The target is a DUF3791 domain-containing protein from Adlercreutzia.

Target sequence: MAKSPEQLSVLLGTATLPGLFERLGFTEPCQIEEFYASNFYELLRNPDSGLWHLSSAALADLYRQEVERGFFDDPEEQS

Starting antibody Fv, numbered sequentially along each chain: VH: QITLKESGPTLVKPTQTLTLTCTFSGFSLSTFALEVSWIRQPPGKALEWLASIFFSDYKYYNPSLKSRLTVTKDTSKNQVVLTMTNMDPVDTATYYCARTQHGGFEYWGQGTLVTVSS VL: DIQMTQSPSSLSTSVGDRVTITCRASQDIYIYLAWYQQKPGKAPKLLIYDASNLQSGVASRFSGSGSGTDFTFTISSLQPEDVATYFCQQDFGSLPTFGQGTKLEIK

In silico complex, binder last:
């Protein structure tokens, strides 16, 4: 199920990010701004990374790792 | 291929601590983005999520039961362990472990019925 | 907590009929709704995730639709092996909750 960058952007905005932000407990605009500036989001919006097909819970776990450590563990089982 | 199996006591007395083990094969607990969950079902009633643990070791608990629950994992044994304290007859249920990675609870163990007799 | 209300609670119909089961969430859950089949004495089996995505290995007669608060599960042509209880489950936020189930029987 391949997605163009445009198709992925629509999926992220209408479904993936709302669920992710809820799980992360974002309450302040600066939290959302930091997310959009993150290396995690750069990879998430890239169709070739394969992150877009993970659950919102898995995505939240990865982002928490990046916030805590500055990186998240190597993604090798994304299909 | 991928299997999960619950093990532990099938009968406990009120106030005792329940310990259940989920043993799995066909995947590793270090699998990227993996979540293992415990879910129970009282006879004839809806499923109730109890707790989850991620490959990162991050843990989530049902808020209404959090004081009674502990979930841990042992990657070398391919096991996830649930501990639930102060059991009561209302906790009688079939207990399942389940796996999530992409969405929904994709793989389930067979379940183990735990009866708490007064 | 997000409550999930299923309708109907039980349903009896004929082989070959179209079956429709609905699930309503107490708040907007976007698309984060899954459907499960459970036969007596067995664990649930995931059929559909994210409202409309068919799980690998699941027959194409099963489908789901909806978003927001109202969701529909459909069996296009009921088969004898589809006798089971069907549950919805929301996966929005940090506390998954399940519908009470719909018991499906064949006349």
């Amino acid at each position: 199920m391949a997605k163009s960058p445009e198709q992925l952007s629509v999926l992220l905005g209408t479904a993936t990010l709302p669920g992710l932000f809820e799980r992360l407990g974002f309450t302040e605009p600066c939290q959302i701004e930091e997310f959009y500036a993150s290396n995690f989001y750069e990879l998430l919006r890239n169709p070739d990374s394969g992150l877009w097909h993970l659950s919102s819970a898995a995505l939240a776990d990865l982002y928490r790792q990046e916030v805590e450590r500055g990186f998240f563990d190597d993604p090798e089982e994304q299909s | 291929q991928i299997t999960l199996k619950e093990s532990g006591p099938t009968l406990v007395k009120p106030t005792q601590t329940l310990t259940l083990t989920c043993t799995f094969s066909g995947f590793s607990l270090s699998t990227f983005a993996l979540e293992v969950s415990w879910i129970r079902q009282p006879p004839g009633k809806a499923l109730e999520w109890l707790a989850s643990i991620f490959f990162s070791d991050y843990k989530y608990y049902n808020p209404s039961l959090k004081s009674r629950l502990t979930v841990t994992k042992d990657t070398s044994k391919n096991q996830v362990v649930l501990t639930m304290t102060n059991m009561d007859p209302v906790d009688t249920a079939t207990y399942y472990c389940a796996r999530t990675q992409h969405g929904g609870f994709e793989y389930w163990g067979q379940g183990t019925l735990v009866t708490v007799s007064s | 907590d997000i409550q999930m209300t299923q309708s109907p609670s039980s349903l009896s119909t004929s082989v070959g009929d179209r079956v429709t089961i609905t699930c309503r969430a107490s708040q907007d859950i976007y698309i984060y709704l899954a459907w499960y089949q459970q036969k007596p004495g067995k664990a649930p089996k995931l059929l559909i995730y994210d409202a409309s995505n068919l799980q690998s290995g699941v027959a194409s007669r099963f489908s789901g639709s909806g978003s927001g608060t109202d969701f529909t599960f459909t069996i296009s042509s009921l088969q004898p092996e589809d006798v089971a209880t069907y549950f919805c489950q929301q996966d929005f936020g940090s506390l998954p909750t399940f519908g009470q189930g719909t018991k499906l029987e064949i006349k």

All structures and binding outcomes here are computed predictions, not measurements.

Problem 1. Does the variant with VH p.Glu35Trp, VH p.His102Met and VL p.Tyr30Val hold the target more tightly?

Solution. Seemingly not; its predicted grip loosens greatly. Originally, VH Glu35 grazes target Ala57, VH His102 rests against target His53 and Leu54, and VL Tyr30 meets target Pro18. The variant cannot be placed reliably, so the cause is unclear. The starting design remains the incumbent, the best so far and the basis for the next variant.

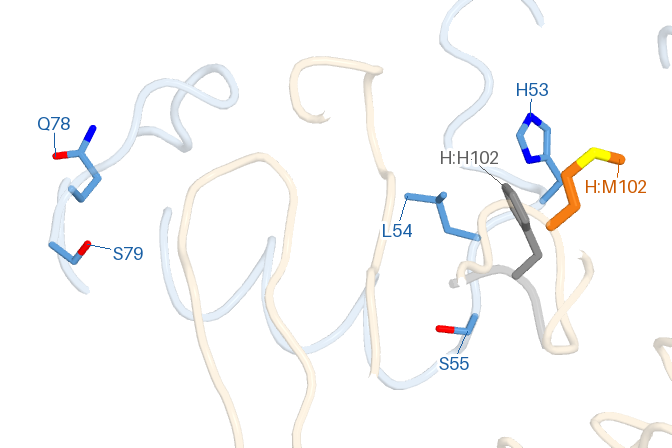
VH p.His102Met near target His53, Leu54 and Ser55, with the old side chain gray, the new orange and target residues blue. The close-ups each come from a single predicted structure, whose polar contacts are dashed; the text follows the consensus of the predictions, so the two can differ.

Problem 2. VH p.Ala33Gly, VH p.His102Ser and VL p.Gly93Ser: gain, loss or wash?

Solution. A predicted loss. VH Ala33 and His102 both touch target Leu54, while the VL Gly93 backbone hydrogen-bonds to target Arg23. Smaller VH side chains may leave Leu54 uncovered, but no dependable structure confirms this.

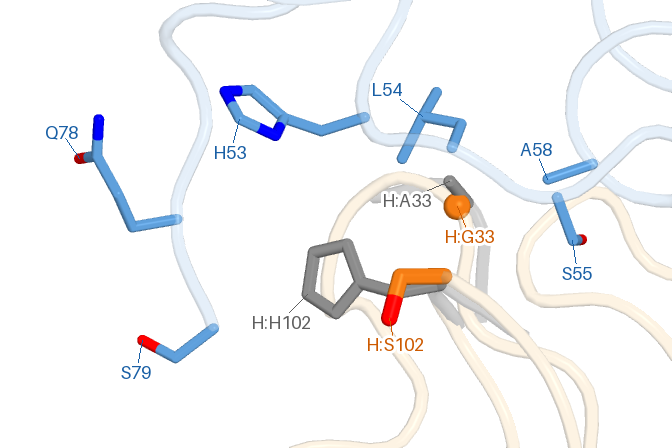
VH p.His102Ser and p.Ala33Gly beside target His53, Leu54 and Ala58.

Problem 3. Is the binder improved by VH p.Ala33Leu, VH p.Gly103Tyr and VL p.Ile31Glu?

Solution. It appears not; modelled binding worsens sharply. The small VH Ala33 and Gly103 sit by target Leu54 and Ser55, and VL Ile31 touches target Ala15. Crowding or a misplaced charge could be responsible, though the new contacts are uncertain.

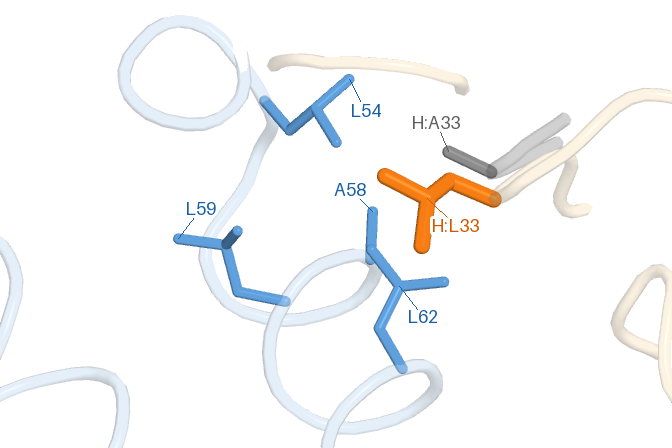
VH p.Ala33Leu overlaid on the earlier pose, near target Leu54, Ala58 and Leu62.

Problem 4. What are VH p.Phe32His, p.Phe55Asn and p.Ser56Asn likely to do to binding?

Solution. They are expected to diminish it. Both VH phenylalanines lie against a hydrophobic patch around target Leu62, and VH Ser56 hydrogen-bonds to target Asp61. Polar replacements may suit that patch poorly, but the variant's position is unresolved.

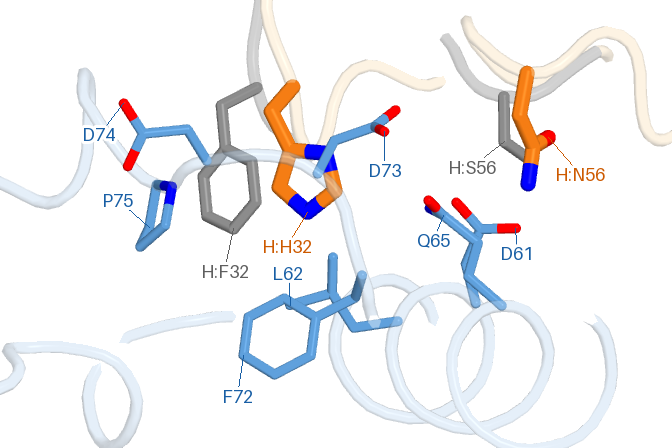
VH p.Phe32His and p.Ser56Asn overlaid on the earlier pose, near target Asp61, Leu62 and Pro75.

Problem 5. Does the VH p.Gln101Ala variant hold on more tightly?

Solution. Seemingly not; its computed grip loosens. VH Gln101, in CDR-H3, bonds backbone to backbone with target Ser55. Alanine could do likewise, so this contact does not explain the loss, and no trustworthy pose emerges.

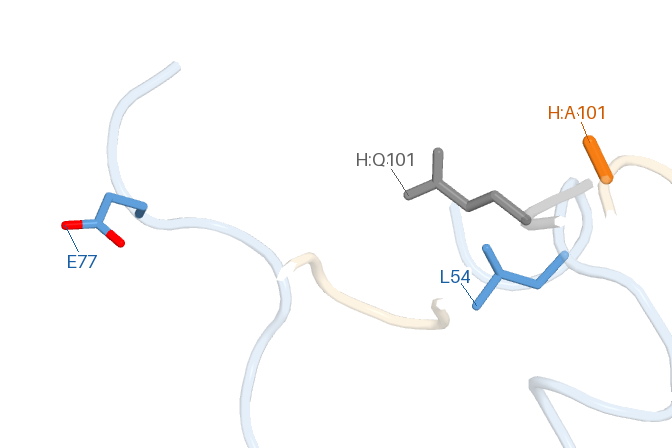
VH p.Gln101Ala with target Leu54 and Glu77.

Problem 6. A quick check on VH p.Thr31Lys, p.Ser56Leu and p.His102Leu: gain, loss or wash?

Solution. A loss, as modelled. VH Thr31 has no lasting contact, whereas VH Ser56 bonds to target Asp61 and VH His102 leans on target His53 and Leu54. Leucine has no hydroxyl to offer Asp61, a possible cause that the uncertain structure cannot settle.

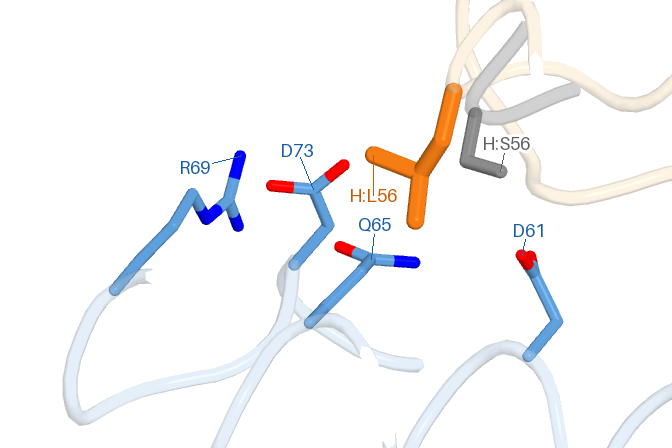
VH p.Ser56Leu overlaid on the earlier pose, near target Asp61 and Gln65.

Problem 7. Is the binder improved by VL p.Gly93Ser alone?

Solution. It appears so; predicted binding strengthens, and this variant becomes the incumbent. Either residue at this CDR-L3 position hydrogen-bonds through its backbone to target Arg23, so no new contact explains the gain. Serine, being less flexible, may steady the loop. The loss in Problem 2 therefore probably involves the VH changes.

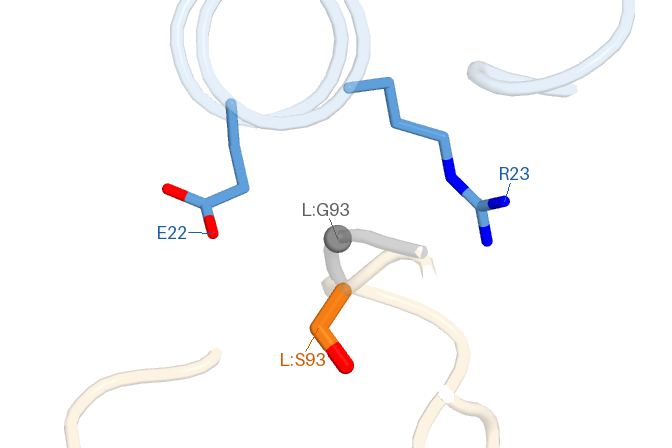
VL p.Gly93Ser beside target Glu22 and Arg23.

Problem 8. What are VL p.Tyr30Ile, p.Tyr32Leu and p.Phe92Leu likely to do to binding?

Solution. They are predicted to diminish it greatly. These VL rings cover the target helix from Ala15 to Glu22, with VL Tyr32 also hydrogen-bonding to its backbone and to target Ser56. Removing the rings together may cost too much contact surface; the variant finds no convincing placement.

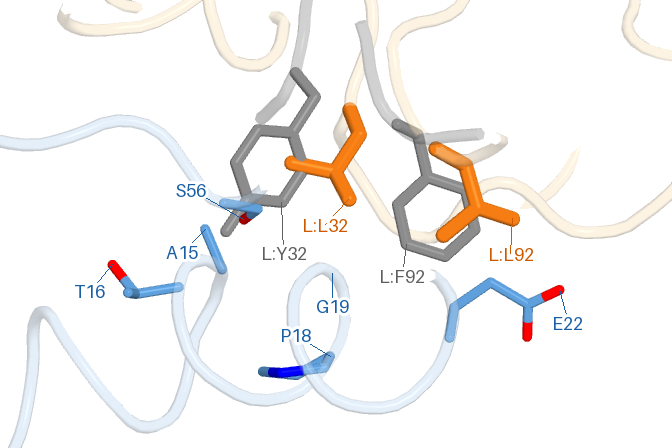
VL p.Tyr32Leu and p.Phe92Leu near target Ala15, Gly19, Glu22 and Ser56.

Problem 9. Does the VH p.Phe55Tyr variant grip the target more tightly?

Solution. Seemingly yes, by prediction, and it becomes the incumbent. Beforehand, VH Phe55 in CDR-H2 rests against target Asp73. Tyrosine keeps that contact and adds hydrogen bonds to target Gln65 and Asp73. Its hydroxyl plausibly suits this polar edge well enough to outweigh the loss of the backbone bond between VH Gln101 and target Ser55.

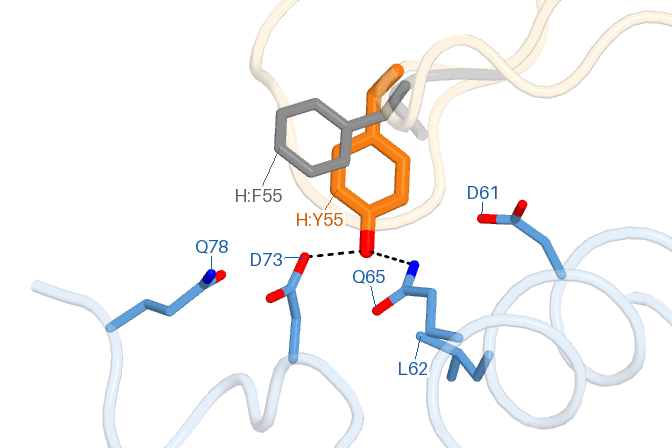
VH p.Phe55Tyr among target Leu62, Gln65 and Asp73.

Problem 10. VH p.Glu35Asp, VH p.Ser56Asn and VL p.Ile31Asn: gain, loss or wash?

Solution. A large computed loss. VH Glu35 only brushes target Ala57, but VH Ser56 bonds to target Asp61 and VL Ile31 covers target Ala15. Asparagine may be too long for the former role and too polar for the latter, although the variant's arrangement is unknown.

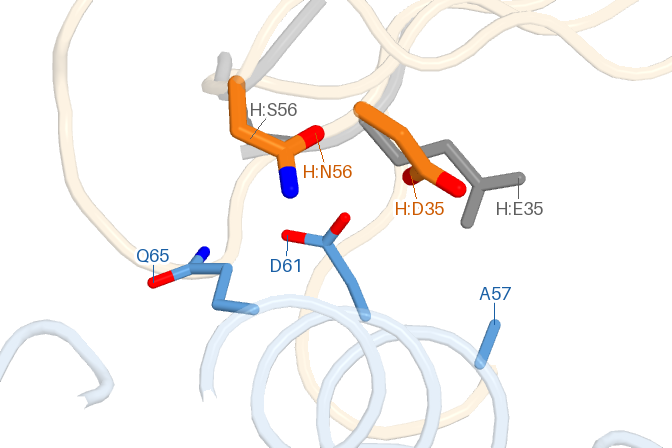
VH p.Ser56Asn and p.Glu35Asp overlaid on the earlier pose, near target Ala57 and Asp61.

Problem 11. Is the binder improved by VH p.Tyr55Phe, VH p.Ser56Lys and VL p.Phe92Asn?

Solution. It appears not; predicted binding is far worse. The VH changes remove hydroxyls facing target Asp61, Gln65 and Asp73, while VL loses a ring lying on target Pro18, Gly19 and Glu22. No reliable complex results, and any of the changes could contribute.

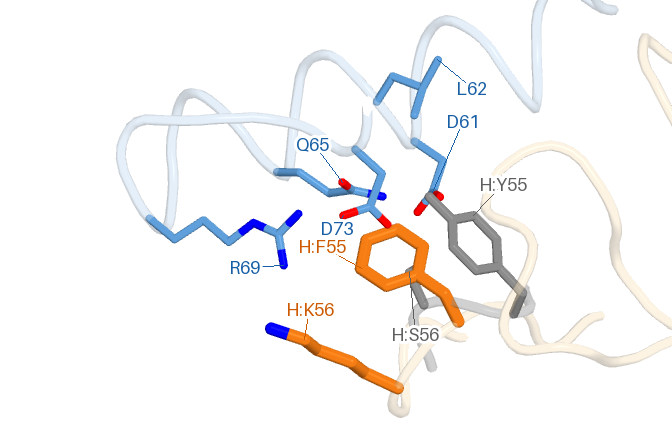
VH p.Tyr55Phe and p.Ser56Lys overlaid on the earlier pose, near target Asp61, Gln65 and Asp73.

Problem 12. What is VL p.Tyr30Gly likely to do to binding?

Solution. It is expected to weaken it. VL Tyr30, in CDR-L1, lies against target Pro18, whereas glycine makes no persistent contact. The proline's nonpolar ring seems worth covering.

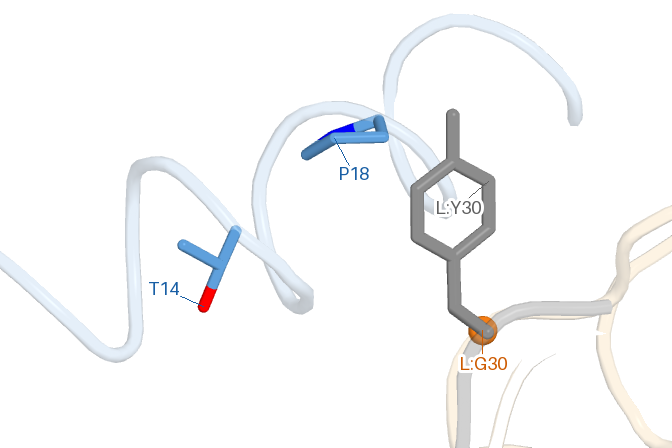
VL p.Tyr30Gly beside target Thr14 and Pro18.

Problem 13. Does the VH p.Ala33Arg variant hold the target more tightly?

Solution. Seemingly not; its modelled grip loosens severely. VH Ala33, in CDR-H1, nestles against target Leu54. With arginine there is no credible pose, probably because a long, charged side chain fits badly in this close, nonpolar spot.

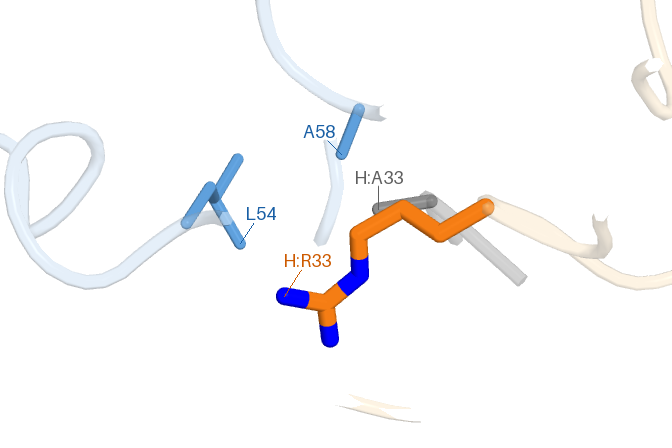
VH p.Ala33Arg near target Leu54 and Ala58.

Problem 14. A quick check on VL p.Tyr32Gln: gain, loss or wash?

Solution. A predicted wash, so the incumbent keeps tyrosine. VL Tyr32 touches target Ala15 and Gly19 and hydrogen-bonds to target Ser56 and the Ala15 and Thr16 backbone. Glutamine retains the Ser56 bond and reaches the Gly19 backbone instead, which may compensate for losing the ring.

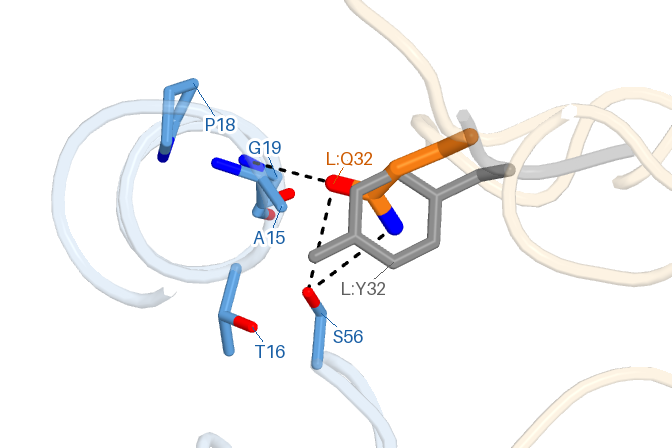
VL p.Tyr32Gln among target Ala15, Thr16, Gly19 and Ser56.

Problem 15. Is the binder improved by VH p.Phe32Ile, VH p.Gln101Arg and VL p.Tyr30Ile?

Solution. It appears so; computed binding improves, and all three changes are kept. VH Ile32 retains target Asp73 and Pro75 but gives up Leu54 and Leu62. Where glutamine only skims the surface, VH Arg101 presses against target Leu54 and restores the backbone bond to Ser55. VL Ile30 keeps target Pro18 and adds Ala15. The new contacts may outweigh those lost, but no single change can be credited.

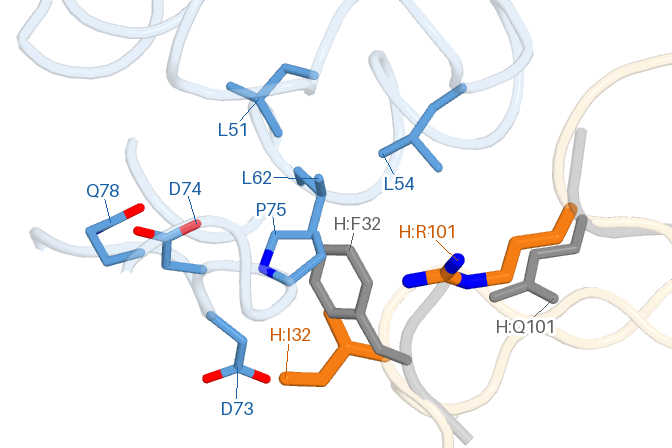
VH p.Phe32Ile and p.Gln101Arg near target Leu54, Leu62, Asp73 and Pro75.

The best design combines VH p.Phe32Ile, p.Phe55Tyr and p.Gln101Arg with VL p.Tyr30Ile and p.Gly93Ser. It is predicted to bind far better than the start, with moderate confidence in its interface.

Final sequence: VH: QITLKESGPTLVKPTQTLTLTCTFSGFSLSTIALEVSWIRQPPGKALEWLASIFYSDYKYYNPSLKSRLTVTKDTSKNQVVLTMTNMDPVDTATYYCARTRHGGFEYWGQGTLVTVSS VL: DIQMTQSPSSLSTSVGDRVTITCRASQDIIIYLAWYQQKPGKAPKLLIYDASNLQSGVASRFSGSGSGTDFTFTISSLQPEDVATYFCQQDFSSLPTFGQGTKLEIK

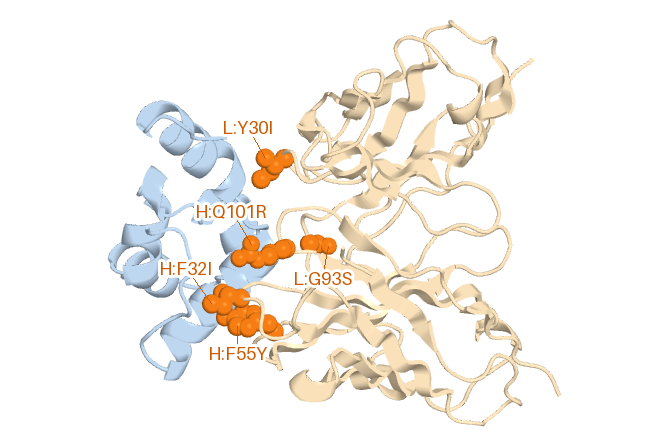
The final complex, with the target pale blue, the binder pale orange and side chains that differ from the start as orange spheres.

Against this target, the predictions favor hydroxyls facing its polar edge: VH Tyr55 for target Gln65 and Asp73, and VH Ser56 for target Asp61. Around target Leu54 they favor a small VH Ala33, with VH Arg101 and His102 adding packing and backbone bonds to target Ser55, and VH Ile32 reaching target Pro75. Support for VH Ile32, Ser56, Arg101 and His102 comes only from combined changes.

Along the target helix from Ala15 to Arg23, they favor nonpolar cover from VL positions 30, 31 and 92, a hydrogen-bonding tyrosine or glutamine at VL 32, and serine over glycine at VL 93. The salt bridge from VL Asp91 to target Arg23 and the packing of VH Phe54 and Tyr58 appear in both the starting and final designs but are untested. The predictions disfavor arginine at VH 33, alanine at VH 101, glycine at VL 30 and stripping several VL aromatic rings at once.